Mutating a minibinder against an AhpC/TSA family protein

The target is an AhpC/TSA family protein from Gammaproteobacteria.

Target sequence: MYTQKMHPATTFPEVKATLSTGETISLADKGDGCDWKMVVVYRGKHCPICTKYLNKLEDFTGRLRELNIDVVAVSGDSKEQLEAHLDDLSINFPIAYGLSQSDMEKLGLYISEPRSEKETDHNFAEPALFVLNSDNKIHIAEIANAPFVRPDLEQLVSGLEFIRNPENNYPIRGTFKG

Starting binder sequence: GRYTLRDALREMLRYHSGAVSPKKLAKLVEKYAAGYEMTEEERRLYREAVEAYENGEPDADEKLRALAEAVQ

A model of the two together, with the target as the first chain:
């Protein structure tokens, strides 16, 4: 059965993963000085396009921190796969492994089987990005089924600067219920 | 809040301890110290941290922490 997609303005579910340091966290937890959260789901070490995107995201961490937006990246990779992947990553934001298939389903992610054992050894989430406000409501949800269709980071971060400007009072959009 | 070189170094210690290398440290400092002239003391602490990681010294993280506390 295909996963049920999440909706803007709903509460982000309790989902845990393990940081590269070995610490278990909730993906929605905000670090010191932040009241919003950006959760970046990527396919794993086997995805060079994801590697490039994560390295590019590092260029924006200063601007996100100035907006009090915390960042975490997460995949379904094993500890060993993430440790090996770190050689190709030039990032300072936290990164986690061990997103379970049950939690991928809970998040409504598209899930792929590996094309072969050479690609990877587990089912993995296709890309997603969630921005959570201070009430853990989903302010932005991007759920994709290919590594080629992720949000442009400059456009996204510029939009967040607009949203987080207190004079703009920009609400969560896409909430019409009919 | 403003995200400083000090913040970046503290996050490196918090989230990437055990994976710090001279190359990664140099790249981080170059990025977050752009337009910031390090003092002689800060440059000394930076060189000590780099050397400690190059040599695999057991106190390398402590030297990085000393640098983090000294920079702005």
């Amino acid at each position: 059965m295909y996963t049920q997609k999440m909706h803007p303005a709903t509460t982000f579910p309790e989902v845990k993963a393990t940081l590269s340091t070995g610490e278990t966290i909730s993906l929605a937890d905000k670090g010191d000085g932040c009241d919003w959260k950006m959760v970046v789901v990527y396919r794993g070490k086997h995805c060079p396009i994801c590697t490039k995107y994560l390295n590019k995201l590092e260029d924006f961490t200063g601007r996100l921190r100035e907006l009090n937006i915390d960042v975490v990246a997460v995949s379904g990779d094993s500890k060993e796969q993430l440790e090996a992947h770190l050689d190709d990553l030039s990032i300072n934001f936290p990164i986690a492994y061990g997103l379970s298939q049950s939690d991928m389903e809970k998040l409504g992610l598209y899930i792929s089987e590996p094309r072969s054992e050479k690609e990877t050894d587990h089912n993995f989430a296709e890309p997603a990005l969630f921005v959570l406000n201070s009430d853990n409501k989903i302010h932005i949800a991007e759920i994709a089924n290919a590594p080629f269709v992720r949000p442009d980071l400059e456009q996204l971060v510029s939009g967040l600067e607009f949203i987080r400007n207190p004079e703009n009072n920009y609400p969560i959009r896409g909430t019409f219920k009919g | 809040g403003r995200y400083t070189l000090r913040d970046a170094l503290r996050e490196m210690l918090r989230y990437h301890s055990g994976a710090v290398s001279p190359k990664k440290l140099a790249k981080l400092v170059e990025k977050y110290a752009a337009g910031y002239e390090m003092t002689e003391e800060e440059r000394r602490l930076y060189r000590e941290a780099v050397e400690a990681y190059e040599n695999g010294e057991p106190d390398a993280d402590e030297k990085l922490r000393a640098l983090a506390e000294a920079v702005q």

All structures and binding outcomes here are computed predictions, not measurements.

1. The starting binder is our first reference, the design to beat. A8L, M12L and R14K change its first helix, and K27I its second. Ala8 hydrogen-bonds through its backbone to target Asn92, Arg14 forms a salt bridge with target Glu23, and Met12 and Lys27 graze target Asn92 and Ser90, respectively. Binding-wise, the variant is predicted to be greatly impaired. No reliable binding geometry emerges. Leucine may crowd the close approach that alanine allows, but any of the four mutations could be responsible.

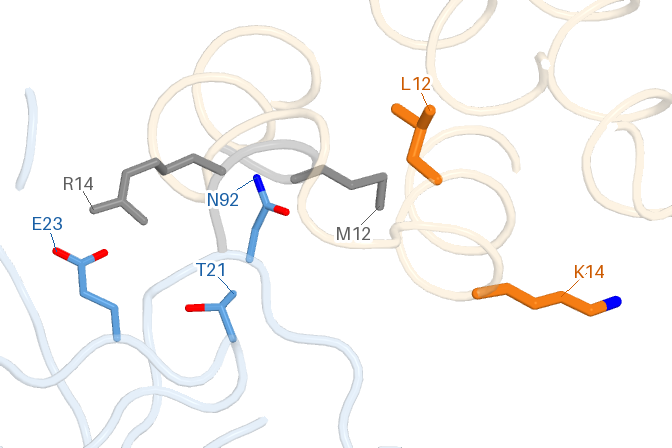
R14K and M12L are laid onto the reference pose near target Thr21, Glu23 and Asn92, with old side chains gray, new ones orange and target residues blue. Only one of the repeated predictions is pictured each time, with dashes for its possible hydrogen bonds; the text follows the consensus of the predictions, so the two can differ.

2. G1Y and R2Y alter the binder's opening loop, alongside H16V in helix 1 and K31R in helix 2. Gly1 makes a backbone hydrogen bond to target Asn68, Arg2 brushes target Glu66, and Lys31 pairs with target Glu58. His16 hydrogen-bonds to the backbone of target Ile91, Asn92 and Phe93. Introduced together, these mutations are a large setback for predicted binding. The pose is uncertain, plausibly in part because valine's side chain cannot replace histidine's hydrogen bonds.

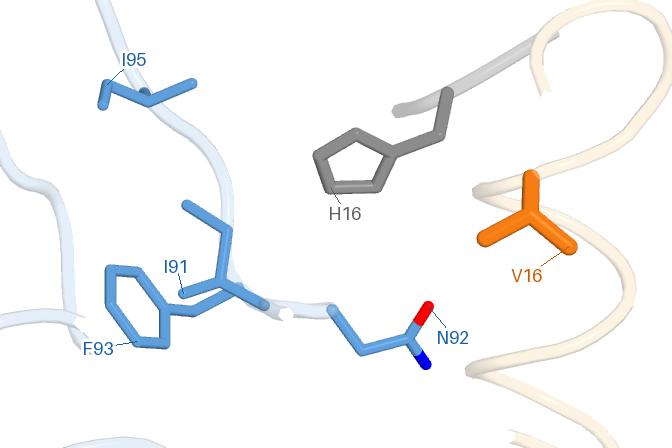
H16V is laid onto the reference pose beside target Ile91, Asn92 and Phe93.

3. Y15L and H16D replace neighboring rings in helix 1. Tyr15 rests against target Leu19 and Pro94, while His16 holds the target's Ile91–Phe93 loop. The pair is expected to make the binder far less potent than the reference. The pose shifts: Leu15 keeps only target Pro94, Asp16 merely skims target Thr21, and binder Arg14 leaves target Glu23 for the like-charged Arg65. The smaller side chains probably cannot anchor the helix as the rings do.

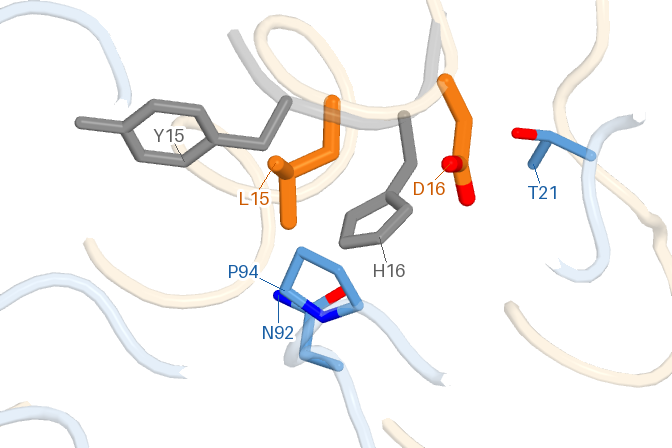
Y15L and H16D appear near target Thr21, Asn92 and Pro94, with the old binder laid onto the new pose.

4. E11R and M12F in helix 1 accompany K31R. Glu11 and Lys31 form salt bridges with target Arg65 and Glu58, respectively, and Met12 lightly meets target Asn92. In the prediction, these mutations appear to impair binding severely. The binder has no dependable placement. A likely contributor is the charge reversal at position 11, which sets one arginine against another.

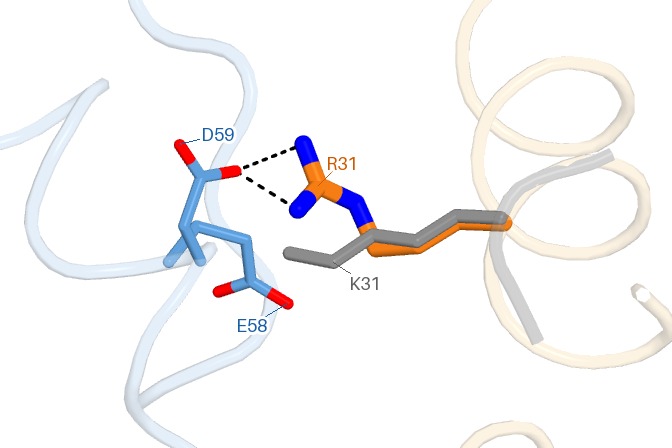
K31R is shown with target Glu58 and Asp59.

5. A8M and L28Y enlarge two binder residues that meet target Asn92, one from each of the first two helices, while R14K shortens the partner of target Glu23. The computed result is a large regression from the reference. With no trustworthy pose to inspect, crowding around target Asn92 remains only a reasonable guess.

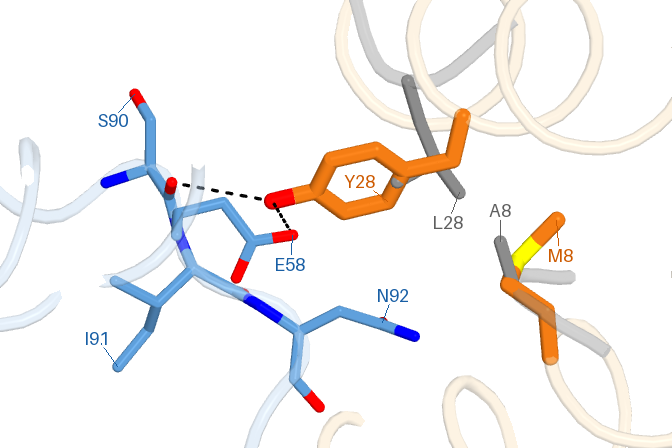
L28Y and A8M are shown with target Glu58, Ser90, Ile91 and Asn92.

6. This variant combines A8V, H16R, K24Q and K31R. Ala8 and His16 contact the target loop around Asn92, Lys24 in helix 2 bonds to the backbone of target Leu86, and Lys31 pairs with target Glu58. Modelled binding is greatly impaired, and the new contacts cannot be assigned. Arginine can donate hydrogen bonds, but its long, flexible chain may fit poorly where histidine's ring sits.

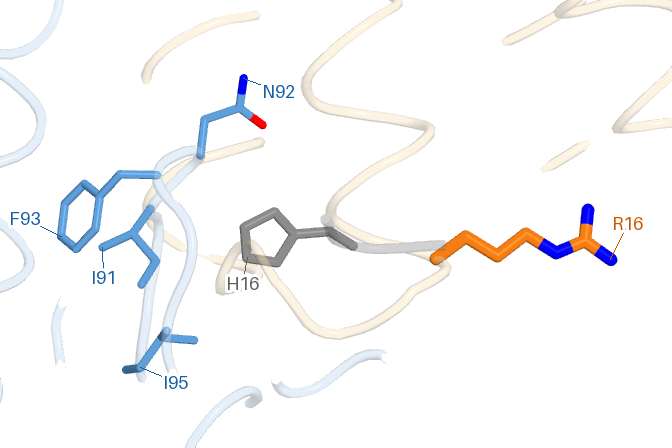
H16R is laid onto the reference pose beside target Ile91, Asn92 and Phe93.

7. E11G and R14D change the helix 1 residues that form salt bridges with target Arg65 and Glu23. In this binder, the pair is a major setback for predicted binding. No convincing complex results. Glycine removes a charge and tends to loosen helices, while aspartate would face another acid, so both bridges are probably lost.

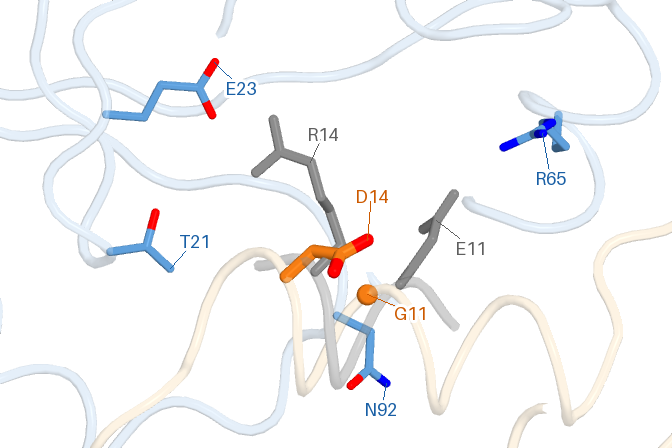
R14D and E11G are shown with target Thr21, Glu23, Arg65 and Asn92.

8. Y3F and Y15H replace two binder tyrosines. Tyr3, in the opening loop, lies against target Gly62 and Arg65, and Tyr15 covers target Leu19 and Pro94. The mutations are predicted to leave the binder much less potent, and its position is unresolved. Histidine may be too small and polar for that hydrophobic patch, though the lost Tyr3 hydroxyl could also matter.

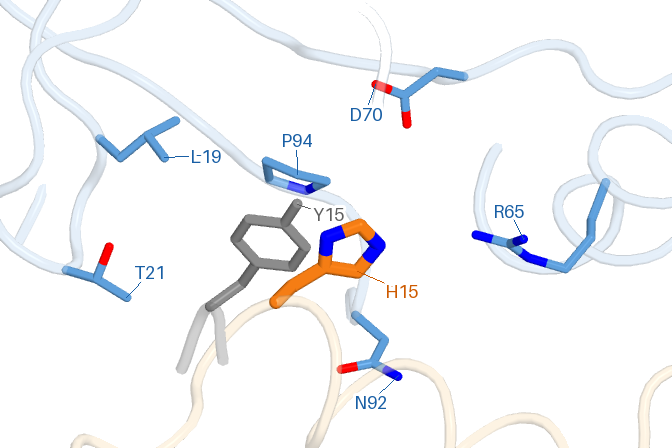
Y15H is shown with target residues including Leu19, Thr21 and Pro94.

9. Y3F, E11Y, Y32F and D61E come together. Tyr3 and Glu11 both contact target Arg65, Tyr32 in helix 2 hydrogen-bonds to target Thr61, and binder Asp61 in helix 4 has no lasting target contact. The set appears to weaken computed binding sharply. No clear pose emerges, but removing the negative charge opposite target Arg65 is again a suspect.

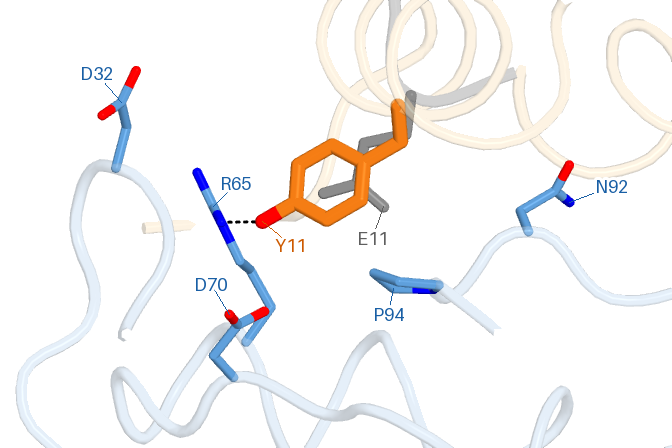
E11Y is shown with target residues including Arg65, Asn92 and Pro94.

10. E11L and K31H replace the binder's salt-bridge partners for target Arg65 and Glu58. The prediction is a steep step down from the reference, without a credible docking arrangement. Leucine is uncharged and histidine mostly neutral, so the variant likely gives up two attractions to the same target helix.

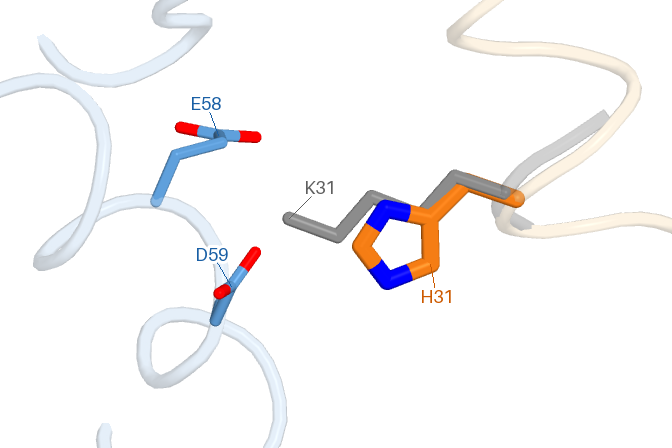
K31H is laid onto the reference pose beside target Glu58 and Asp59.

11. Y15M, H16N, K24V and L28Q span the first two helices. The old residues contact, respectively, target Leu19 and Pro94, the Ile91–Phe93 backbone, Leu86, and Asn92. For binding, the variant is expected to be far worse. Its contacts are too uncertain to read, although losing both rings echoes variant 3.

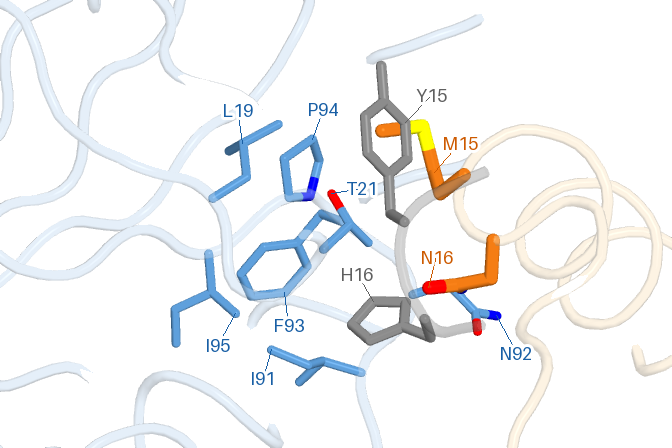
Y15M and H16N are shown with target Leu19, Thr21 and Ile91 through Ile95.

12. E11D shortens the acid paired with target Arg65, and K27L replaces a lysine that grazes target Ser90. Introduced into this binder, they improve predicted binding. Asp11 keeps the salt bridge, and Leu27 still only grazes target Ser90. Target Thr61 gains packing from binder Tyr3 and loses its hydrogen bond with binder Tyr32. These small shifts do not clearly explain the gain or assign it to either mutation. Both carry forward in the new reference.

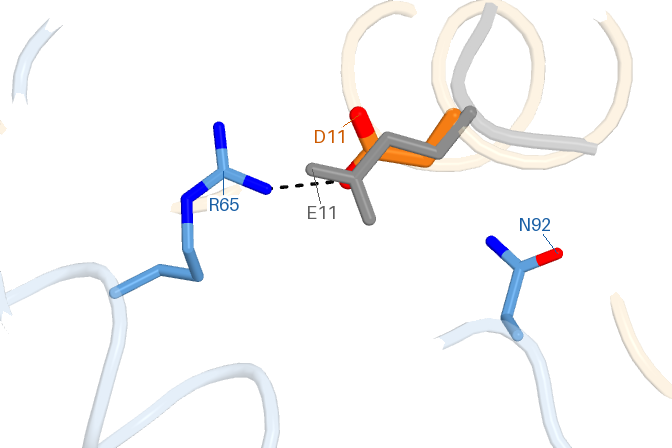
E11D is shown with target Arg65 and Asn92.

13. V20M, in the loop after helix 1, joins K24R and G35R in helix 2. Val20 and Gly35 have no steady target contacts, while Lys24 now bonds to the backbone of target Leu86 and Leu89. The trio is predicted to render the binder far less potent. Arg24 bonds instead to the backbone of target Ile91, Met20 and Arg35 find no stable partners, and binder Tyr32 hydrogen-bonds to target Glu58 and Thr61. This combination may disturb the hold on the target loop with little in return.

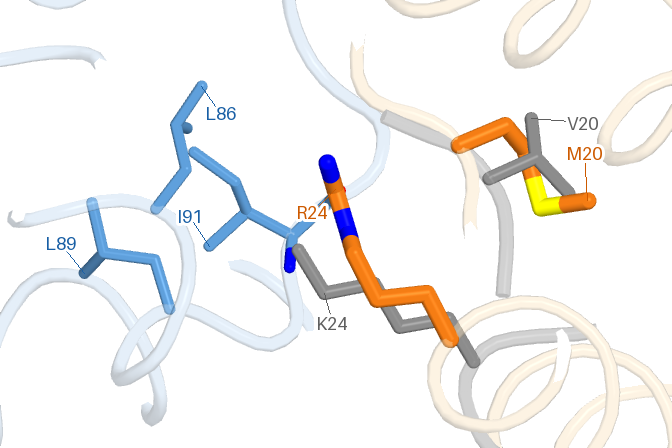
K24R and V20M are shown with target Leu86, Leu89 and Ile91.

14. The mutations here are R14K, A19S and K24E. Arg14 pairs with target Glu23, loop residue Ala19 brushes target Leu86, and Lys24 bonds to the target backbone. They appear to impair modelled binding greatly. Lys14 makes no salt bridge, Ser19 has no steady contact, and Glu24 packs against and hydrogen-bonds to target Ser90. Glutamate cannot donate hydrogen bonds to backbone carbonyls as lysine can, which may explain part of the loss.

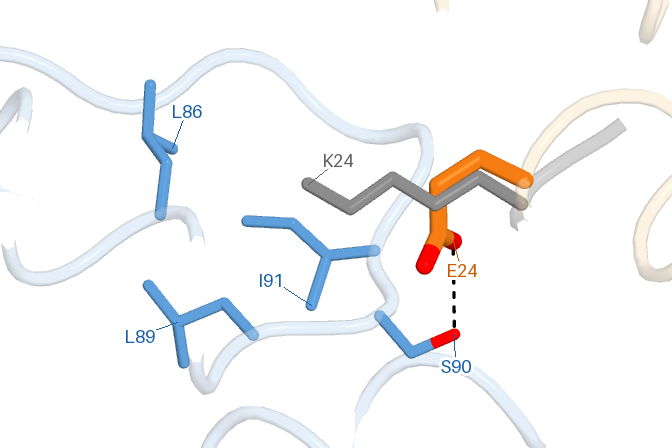
K24E is shown with target Leu86, Leu89, Ser90 and Ile91.

15. V20M and G35R return, now with Y32V. Val20 and Gly35 lack steady partners, and Tyr32 only skims target Glu58, Thr61 and Gly62. The computed result is an improvement on the reference. Met20 settles against target Leu86, Val32 meets target Asn92, and Arg35 forms a salt bridge with target Glu58. Trimming Tyr32 may let the other two engage, but this variant also differs from variant 13 in keeping Lys24, so the cause is not isolated. All three mutations enter the reference.

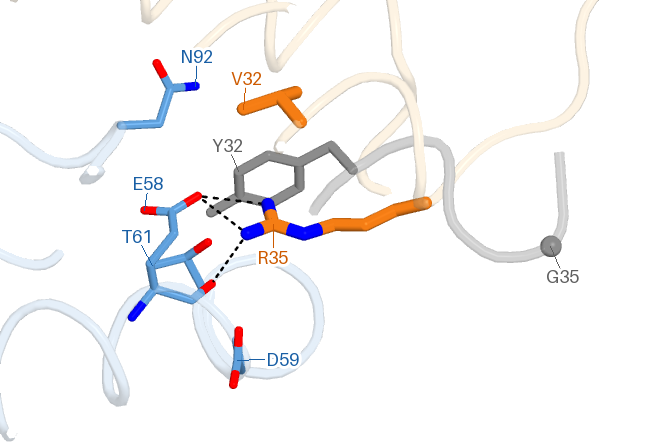
Y32V and G35R appear near target Glu58, Asp59, Thr61 and Asn92, with the old binder laid onto the new pose.

16. M20V restores the original loop residue, alongside K24V. Met20 lies against target Leu86, and Lys24 now hydrogen-bonds to target Ser90 and the backbone of Asp87 and Leu89. Binding-wise, the variant is predicted to be badly impaired. Val20 has no lasting contact, and Val24 only packs against target Ser90. Valine probably lacks the reach for the first site, and its side chain offers no hydrogen-bond donor at the second.

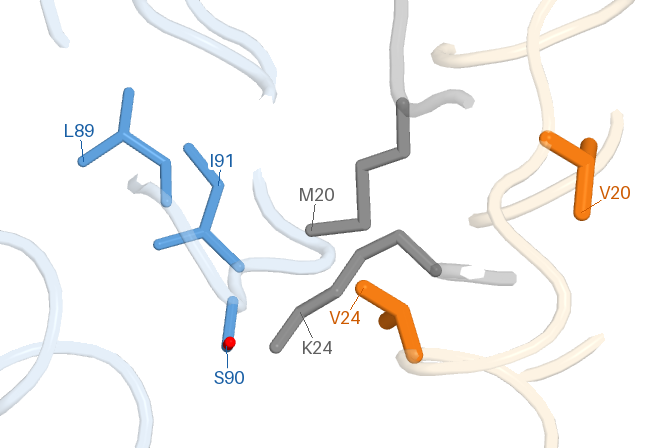
K24V and M20V appear near target Leu89, Ser90 and Ile91, with the old binder laid onto the new pose.

17. D11Y and R14I remove two charges from helix 1. Asp11 pairs with target Arg65, whereas Arg14 by now only brushes target Thr21 and Glu23. Together they are a large setback for expected binding, and no reliable pose remains. Since Arg14 makes so little contact here, losing the acid is the likelier cause.

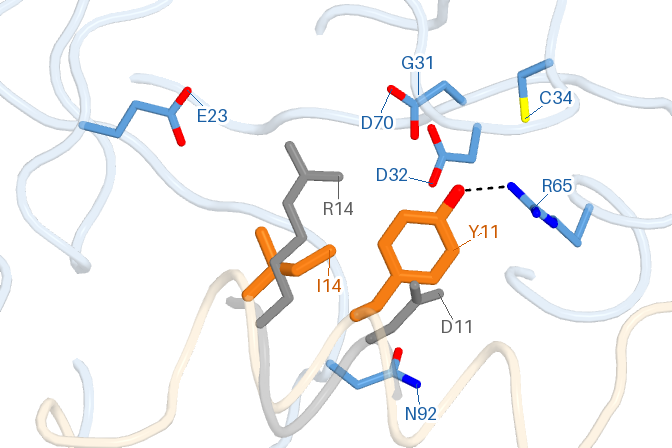
D11Y and R14I are shown with target residues including Glu23, Arg65 and Asn92.

18. This variant carries M12I, H16Y, A19V and K24R. Met12 rests on target Asn92, His16 bonds to the target's Ile91–Phe93 backbone, Ala19 touches target Ser20 and Thr21, and Lys24 bonds to target Asp87, Leu89 and Ser90. The set appears to improve predicted binding. Tyr16 keeps the bond to target Phe93 and extends its packing to target Ile95. Arg24 preserves lysine's hydrogen bonds and adds packing against target Asp87 and Asp88. Val19 touches target Ser20, Ile12 scarcely reaches target Asn92, and binder Tyr3 gains hydrogen bonds to target Glu66 and Asn92. Broader packing may outweigh the contacts lost, including some from binder Ala8 and Tyr15, but no single mutation can be credited. All four are kept.

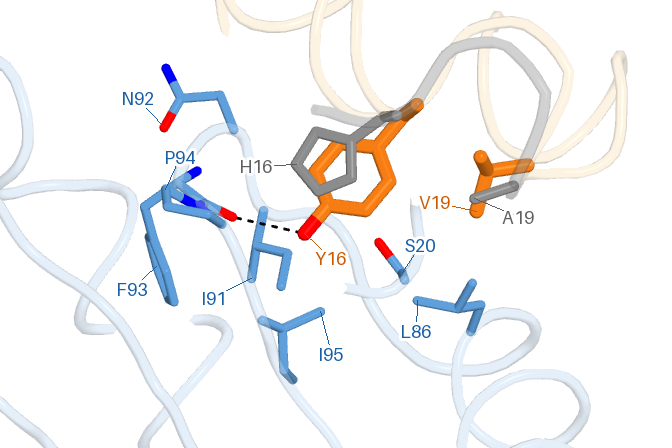
H16Y and A19V are shown with target Ser20, Leu86 and Ile91 through Ile95.

Variant 18 is the best design overall, with a confidently modelled interface and far better predicted binding than the start. It carries E11D, M12I, H16Y, A19V, V20M, K24R, K27L, Y32V and G35R.

Final binder sequence: GRYTLRDALRDILRYYSGVMSPKRLALLVEKVAARYEMTEEERRLYREAVEAYENGEPDADEKLRALAEAVQ

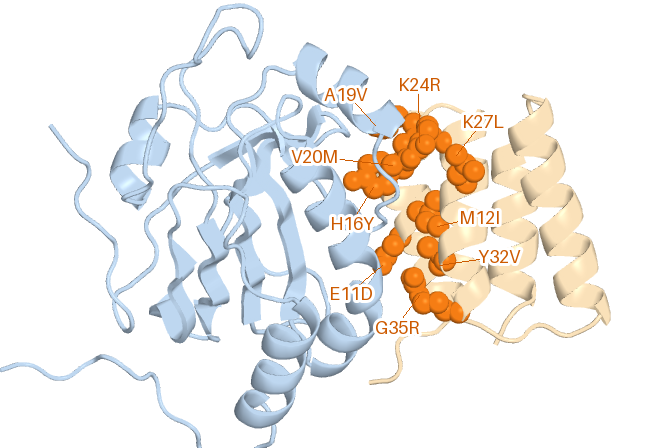
The final complex shows the target in pale blue and the binder in pale orange, with side chains that differ from the start as orange spheres.

Along the target helix bearing Glu58 and Arg65, the predictions favor complementary charges: an acid at binder position 11 for target Arg65, and binder Lys31 and Arg35 for target Glu58 and Asp59. Binder Tyr3 packs along the same helix, and a small hydrophobic residue at position 32 accompanies an engaged Arg35.

Along the target stretch from Leu86 to Ile95, they favor packing combined with hydrogen bonds to the backbone. On the binder, that means tyrosine at 15, a hydrogen-bonding ring such as tyrosine or histidine at 16, a long hydrophobic side chain at 20, lysine or arginine at 24, and leucine at 28.

The predictions disfavor variants that remove the acid at 11, the ring at 16 or the positive charge at 24, and those that replace binder Ala8, Arg14, Tyr15, Leu28 or Lys31. Each of these changes comes with others, so the warnings apply to combinations. Context matters: V20M, K24R and G35R sharply lower predicted binding in variant 13, yet all three belong to the design the predictions favor most.